Researcher: The target is a DUF6916 domain-containing protein from Pseudomonadota, possibly just one domain of it: MHPSLELFTPLLGTDFTVETQAGPVVLRLEGCTEAPRRGLPEQFRAPLSLIFSGPRQPILAQDNFAVEHPVLAHQVWCIAPVMPPLPGTQGSVATPPDRQRYQVLFA

The starting nanobody, numbered sequentially along its chain: QVQLQESGGGLVQAGGSLRLSCAASGITISDNYVAWYRQTPGKQRERIAIILIDGDTNYVDSVKGRFTISRDDAKNTMYLQMNSLIPEDTAVYYCNLIDIRRGRVEQFWGRGTQVTVSS

Computed backbone of the complex, before any changes:
């Protein structure tokens, strides 16, 4: 499976099941964007950032997790909890304030 | 209301070919993700091929280059062309339709068709 904006954009708002030692945790895809290159040469693809929201409990510590989705089938991704964007940050993906925010970054 | 009906399974010799069909009613396949799964006894269902909404296809490595998923929107039917079959392809094959347009992911399944590849 090759990650891309074209692959993930139709999946916005859908549920991804993350397998944990304490059982499955359901995350919702809130956004997918290309991250700034910040000097990365054009022969390399731009980084792809996925923003998810999940329940406040349990909080997933950064790790590699098995992830299931009907369209993608089985994946293994590094999922990291991240802070909400600072107020006034333009173009950032919003997450509901009552949910925990996570990022998956593909280089 | 939604029904998926597989056909085209059967017994075939190794190296042979088989074409599976899956006719859909109660839902339009062109608006949805369509996939084929297979299952051998004692194992979980494995997705082997999918057509994404943009028309791109994806395959698991074990069937890539031998199997081709396709659809005929006018007939509301998806297909799996299986070439160069090997005994390890013996399984029950299921068609699968994934409907996202209803505000969540909902899956529909056919009843399955047996494919048996003899050596």
């Amino acid at each position: 499976m090759h990650p891309s904006l074209e692959l993930f954009t139709p999946l916005l708002g859908t549920d991804f099941t993350v397998e944990t030692q304490a059982g499955p945790v359901v995350l919702r895809l809130e956004g997918c964007t290309e991250a700034p290159r910040r000097g990365l040469p054009e022969q390399f693809r731009a980084p792809l950032s996925l923003i998810f929201s999940g329940p406040r409990q349990p909080i997933l510590a950064q790790d590699n997790f098995a992830v299931e989705h009907p369209v993608l089938a089985h994946q293994v991704w590094c999922i990291a909890p991240v802070m909400p964007p600072l107020p006034g940050t333009q173009g950032s993906v919003a997450t509901p304030p009552d949910r925990q925010r996570y990022q998956v970054l593909f280089a | 209301q939604v029904q998926l009906q597989e056909s085209g399974g059967g017994l075939v010799q190794a190296g042979g070919s088989l074409r599976l069909s899956c006719a859909a009613s109660g839902i339009t396949i062109s608006d949805n993700y369509v996939a084929w799964y297979r299952q051998t006894p004692g194992k979980q269902r494995e997705r082997i091929a999918i057509i994404l909404i943009d028309g791109d296809t994806n395959y698991v490595d074990s069937v890539k280059g031998r199997f081709t998923i396709s659809r005929d929107d006018a007939k509301n039917t998806m297909y799996l062309q299986m070439n160069s079959l090997i005994p390890e392809d013996t399984a029950v094959y299921y068609c699968n339709l994934i409907d996202i347009r209803r505000g969540r992911v909902e899956q529909f399944w056919g009843r399955g068709t047996q494919v048996t590849v003899s050596s």

All structures and binding effects discussed here are computed, not measured.

The first step is L52H. What happens?

Modeller: It is expected to be a much weaker binder. Leu52, in CDR2, lightly touches the target's Leu7 and Val71, whereas the histidine variant has no reliable docking position. A polar ring may suit these greasy neighbours poorly.

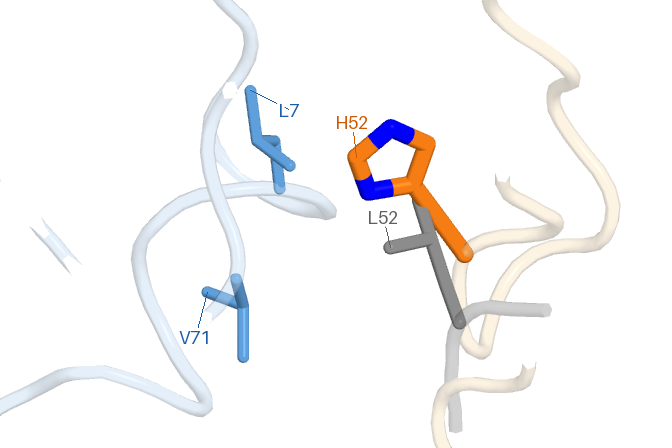
L52H beside Leu7 and Val71, with the old side chain gray, the new one orange and target residues blue. In every panel, a dashed line is a polar contact in that particular model; the text follows the consensus of the predictions, so the two can differ.

Researcher: What about I98H/Q107F in CDR3?

Modeller: Much weaker binding is predicted. Ile98 rests against the target's Pro70–Val71 loop, and Gln107 against Pro70. With both replaced, the binder's placement is uncertain, and either mutation could be responsible.

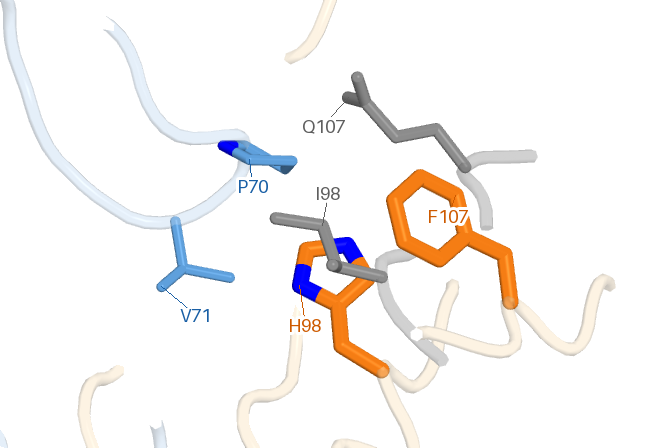
I98H/Q107F with the target's Pro70 and Val71.

Researcher: And Y33W/N58D/I98L/I100M?

Modeller: This too should bind far more weakly. The binder's Tyr33, in CDR1, lies against Val71, Asn58 against Met1 and Ile98 against the Pro70–Val71 loop, while Ile100 grazes Pro10, Leu11 and Val71. No convincing complex forms, perhaps because several hydrophobic contacts are reshaped together.

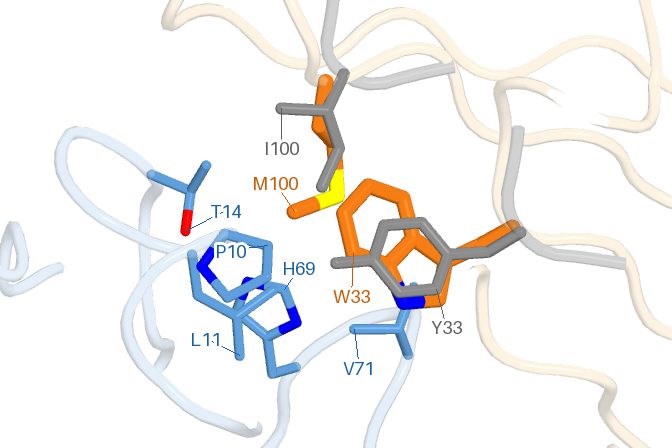
I100M and Y33W with the target's Pro10, Leu11, Thr14, His69 and Val71.

Researcher: What does Y33N do alone?

Modeller: The prediction is a much weaker binder, with no dependable fit. Small, polar asparagine probably cannot replace the broad ring that covers the target's Val71.

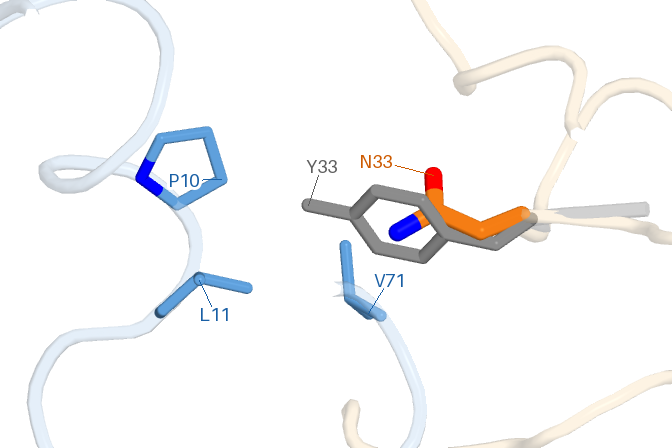
Y33N laid onto the baseline's pose, with the target's Pro10, Leu11 and Val71.

Researcher: Next is I53L/E106R.

Modeller: This is expected to be a stronger binder and becomes the baseline. Ile53 in CDR2 has no lasting contact, but leucine, branching farther from the backbone, reaches Pro10 on the target's helix. That hydrophobic contact may explain the gain. Position 106 has no steady partner either way, though its charge reversal could contribute.

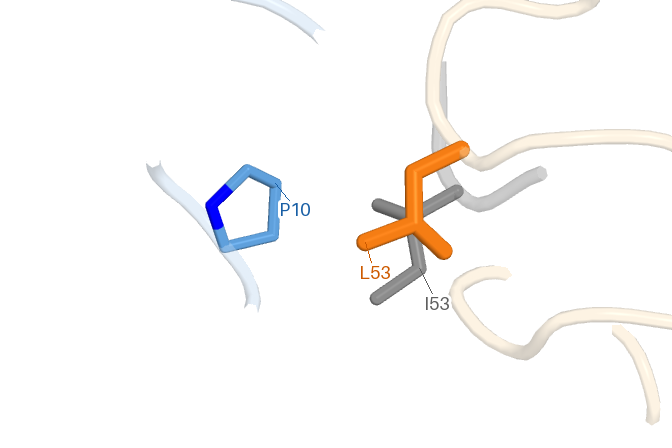
I53L with the target's Pro10.

Researcher: How does Y33R/L53I/D54S/G103Q fare?

Modeller: Predicted binding is far weaker, with no trustworthy arrangement. The mutations remove the ring on the target's Val71 and the leucine on Pro10. They also replace Asp54, which brushes the like-charged Glu6, and Gly103, which skims the target's Leu12, Gly13 and Thr14. Their effects cannot be separated.

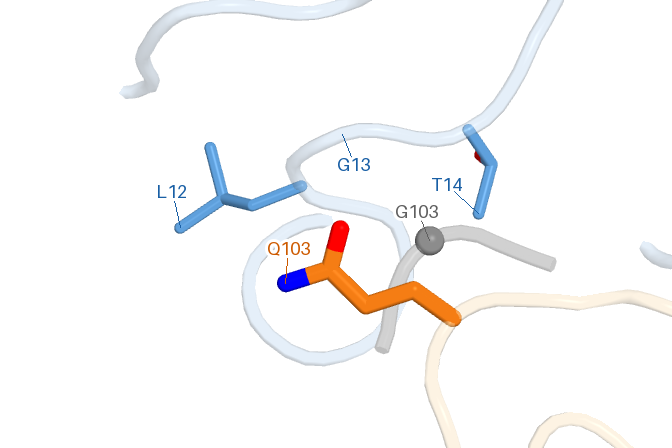
G103Q laid onto the baseline's pose, with the target's Leu12, Gly13 and Thr14.

Researcher: And R101E?

Modeller: Stronger binding is expected, so it joins the baseline. Neither arginine nor glutamate at this CDR3 position touches the target consistently, leaving the gain unexplained by contacts.

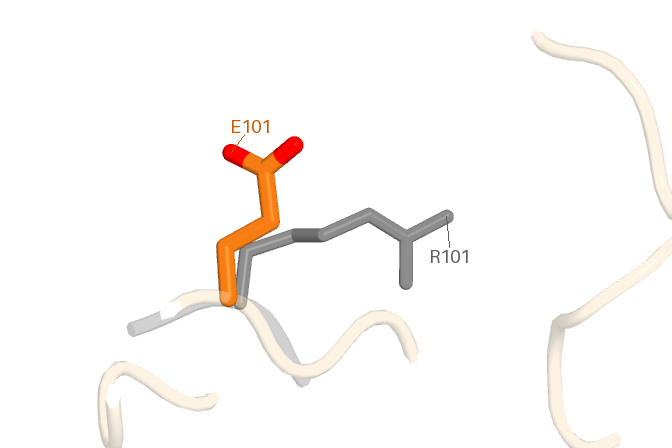
R101E, with no target residue close enough to draw.

Researcher: What comes of S30R/D99S/I100V/R102K?

Modeller: The result is predicted to be a stronger binder, and all four carry forward. In this baseline Ile100 sits against the target's Thr14, while the smaller valine lightly touches Pro10, Leu11, Thr14 and Val71. The other three positions have no steady contacts before or after. CDR3 may settle more comfortably, but no single mutation can take the credit.

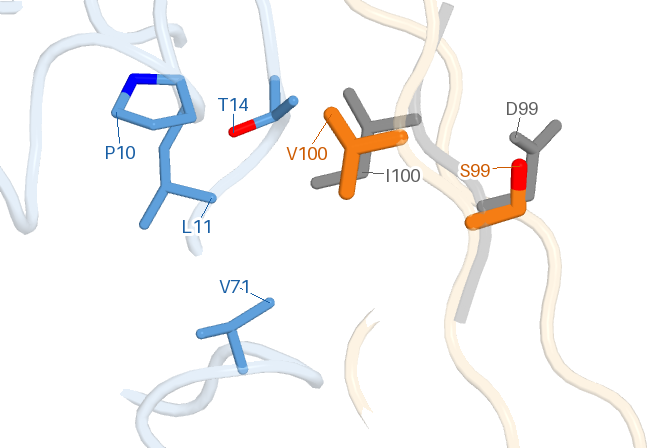
I100V and D99S with the target's Pro10, Leu11, Thr14 and Val71.

Researcher: Then D31S/Y33F/L53K/N58S?

Modeller: That is expected to be a weaker binder, so the baseline stays. Phe33 keeps the Val71 contact and adds the target's Pro10 and Leu11, and Lys53 still meets Pro10. Ser58 only grazes Met1, and position 31 has no regular partner. The loss might reflect looser packing on Met1, a charge beside Pro10 or the missing tyrosine hydroxyl.

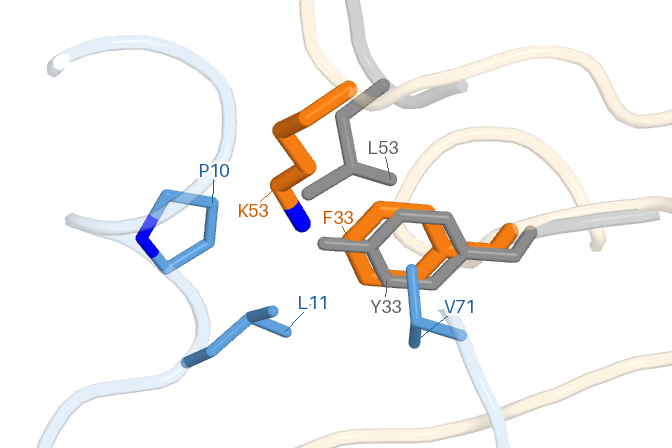
Y33F and L53K with the target's Pro10, Leu11 and Val71.

Researcher: What about Y33I?

Modeller: A much weaker binder is expected, and its placement is unresolved. Isoleucine is hydrophobic but lacks tyrosine's flat face, suggesting that shape matters against the target's Val71.

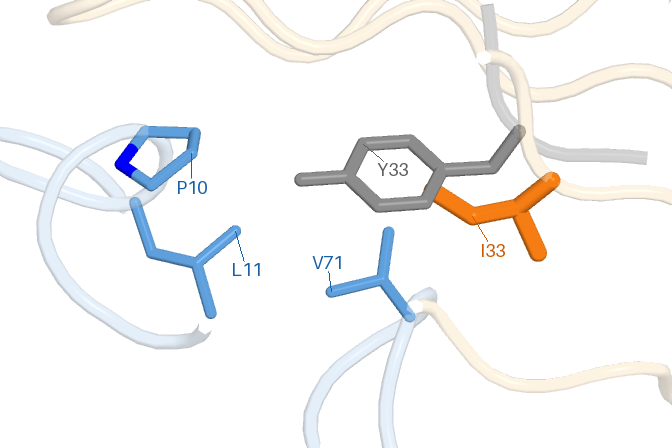
Y33I with the target's Pro10, Leu11 and Val71.

Researcher: And G103I in CDR3?

Modeller: Modelled binding is much weaker. Glycine skims the target's Leu12 to Thr14, whereas isoleucine finds no steady contact and the binder shifts. The loop may need glycine's small size or backbone freedom.

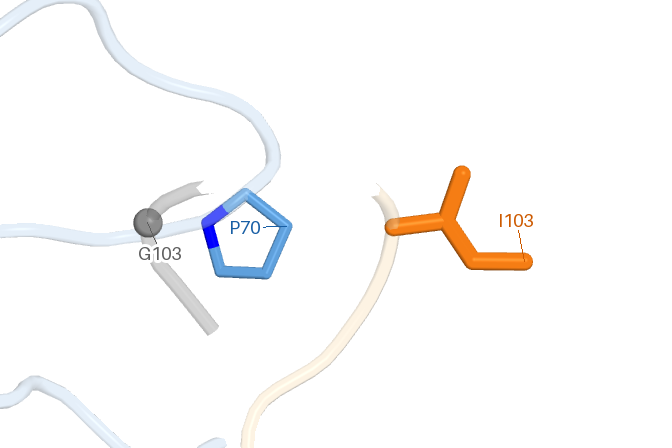
G103I near the target's Pro70, with the old binder laid onto the new pose.

Researcher: What does N58D/R104K give?

Modeller: Predicted binding is about the same, and neither is kept. Asp58 in CDR2 retains asparagine's packing on the target's Met1 and adds a hydrogen bond to its backbone. Position 104 has no persistent contact with either side chain.

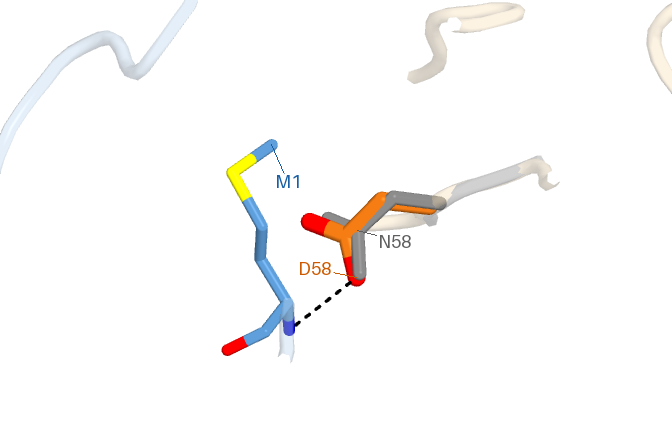
N58D with the target's Met1.

Researcher: How about Y33R by itself?

Modeller: It is expected to bind far more weakly, and no credible complex emerges. A flexible, charged side chain is probably a poor cover for the target's nonpolar Val71.

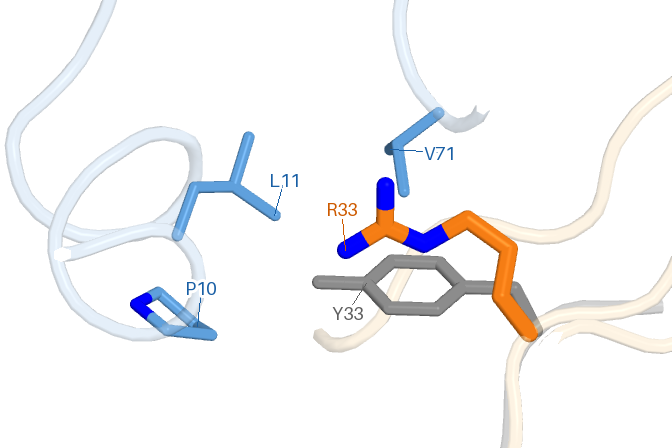
Y33R laid onto the baseline's pose, with the target's Pro10, Leu11 and Val71.

Researcher: And Y33V?

Modeller: Again, a much weaker binder is predicted. Valine still meets the target's Val71, but the nanobody moves. Its Leu52 trades Leu7 for Leu72, its Leu53 trades Pro10 for Leu7 and Leu11, and its framework Arg47 loses a hydrogen bond to Val71's backbone. The larger ring seems to hold the surrounding contacts in register.

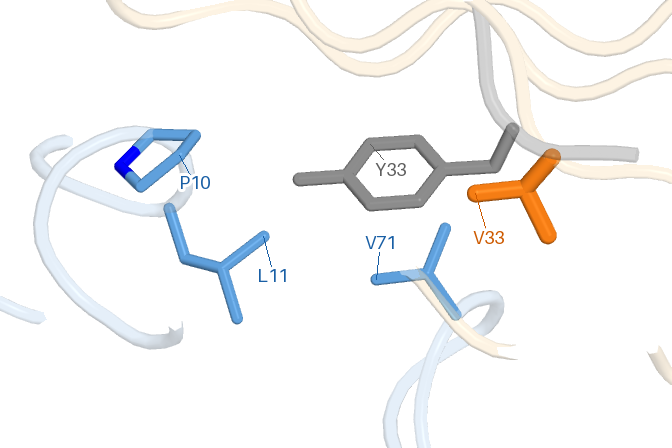
Y33V with the target's Pro10, Leu11 and Val71.

Researcher: What happens with T28A/N58S/E101R/Q107E?

Modeller: No real change in binding is expected, so the baseline stands. Ser58 and Glu107 preserve the packing on the target's Met1 and Pro70, though Arg47 loses its hydrogen bond to Pro70's backbone. Positions 28 and 101 have no steady contacts. Arg101 returns without a net cost, so glutamate's earlier advantage may depend on context or be offset here.

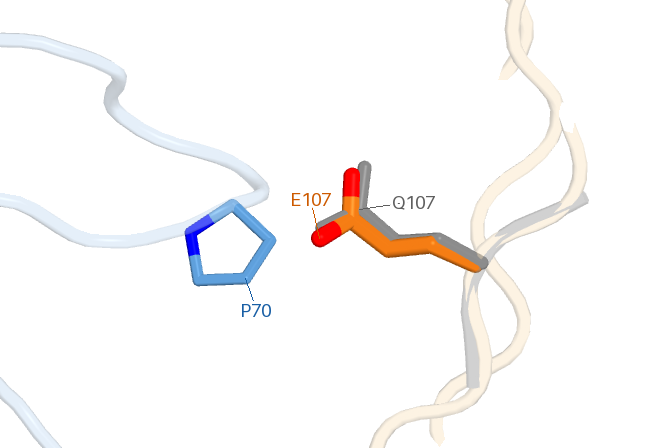
Q107E with the target's Pro70.

Researcher: Next is Y33I/I98F/G103N/Q107Y.

Modeller: This should be a much weaker binder, with no reliable predicted fit. Y33I is already costly alone. The step also replaces the glycine beside the target's Leu12 to Thr14 and puts two rings where Ile98 and Gln107 meet Pro70, but any added cost is unclear.

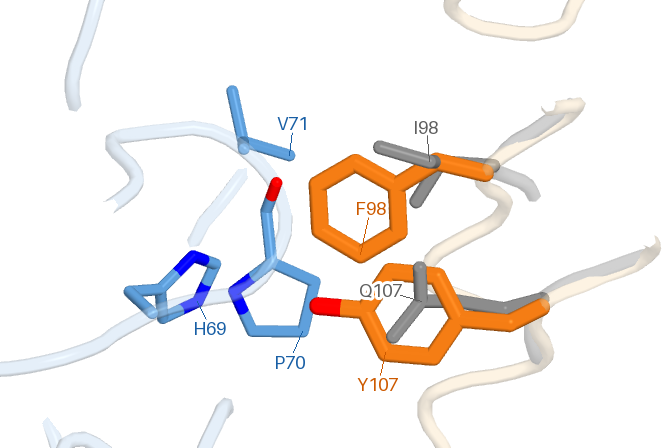
I98F and Q107Y laid onto the baseline's pose, with the target's His69, Pro70 and Val71.

Researcher: And N58D alone?

Modeller: Expected binding is essentially unchanged, and the baseline keeps asparagine. Aspartate again rests on the target's Met1 and bonds to its backbone. The cost of stripping water from a charged group may cancel that bond's benefit.

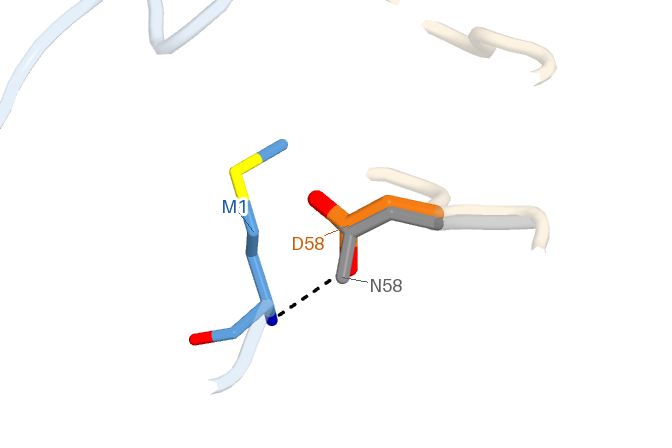
N58D with the target's Met1.

Researcher: What about L52F/I98F?

Modeller: The pair is predicted to make a far weaker binder. In the baseline, Leu52 nestles against the target's Leu7, and Ile98 against Pro70 and Val71. With two phenylalanines the docking becomes uncertain, possibly because one or both crowd the interface.

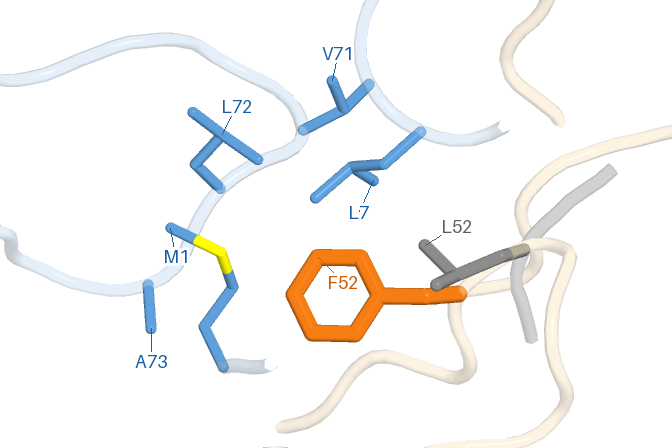
L52F with the target's Met1, Leu7, Val71, Leu72 and Ala73.

Researcher: And I50F in CDR2?

Modeller: Weaker binding is expected, so it is not kept. Like isoleucine, the ring contacts the target's Val71, but Leu52 loses its packing on Leu7 and Asn58 on Met1. The extra bulk may push these neighbouring binder residues away.

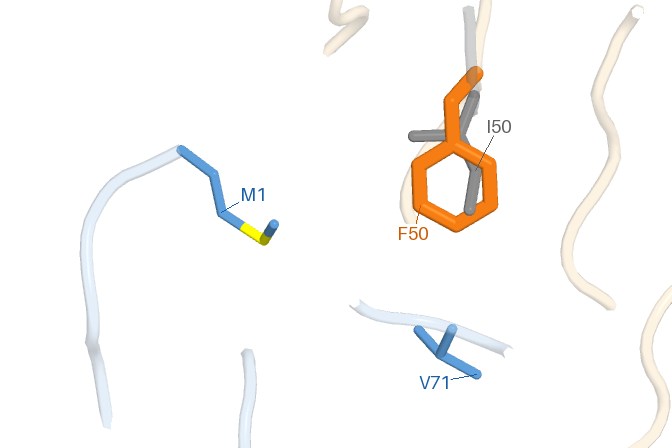
I50F with the target's Met1 and Val71.

Researcher: Which design is best overall?

Modeller: The one carrying S30R/I53L/D99S/I100V/R101E/R102K/E106R. It is expected to be a much stronger binder than the start, and its interface is confidently predicted.

Its sequence is: QVQLQESGGGLVQAGGSLRLSCAASGITIRDNYVAWYRQTPGKQRERIAIILLDGDTNYVDSVKGRFTISRDDAKNTMYLQMNSLIPEDTAVYYCNLISVEKGRVRQFWGRGTQVTVSS

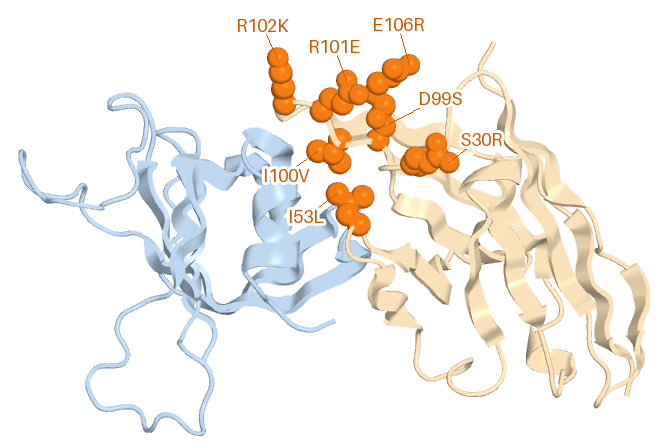
The final complex, with the target pale blue, the binder pale orange and side chains that differ from the start as orange spheres.

Researcher: So what does this target want from a binder?

Modeller: The predictions favor a close, mostly hydrophobic fit around its Pro70–Val71 loop. The binder's Tyr33, Ile50 and Ile98 surround Val71, while Ile98, Val105 and Gln107 cover Pro70, with Val105 also reaching Thr14. Arg47 supplies hydrogen bonds to the loop's backbone. Alongside, Leu52 and Leu53 meet Leu7 and Pro10 on the target's helix, and Asn58 rests on Met1.

They favor tyrosine at binder position 33, medium-sized aliphatic side chains at 50, 52, 53 and 98, and glycine at 103. Position 58 tolerates several small polar residues, and 107 appears to accept glutamate. The things to avoid are nonaromatic replacements at 33, phenylalanine at 50, histidine at 52 and isoleucine at 103. Rings at 98 and 107 are also suspect, although they appear only alongside other mutations.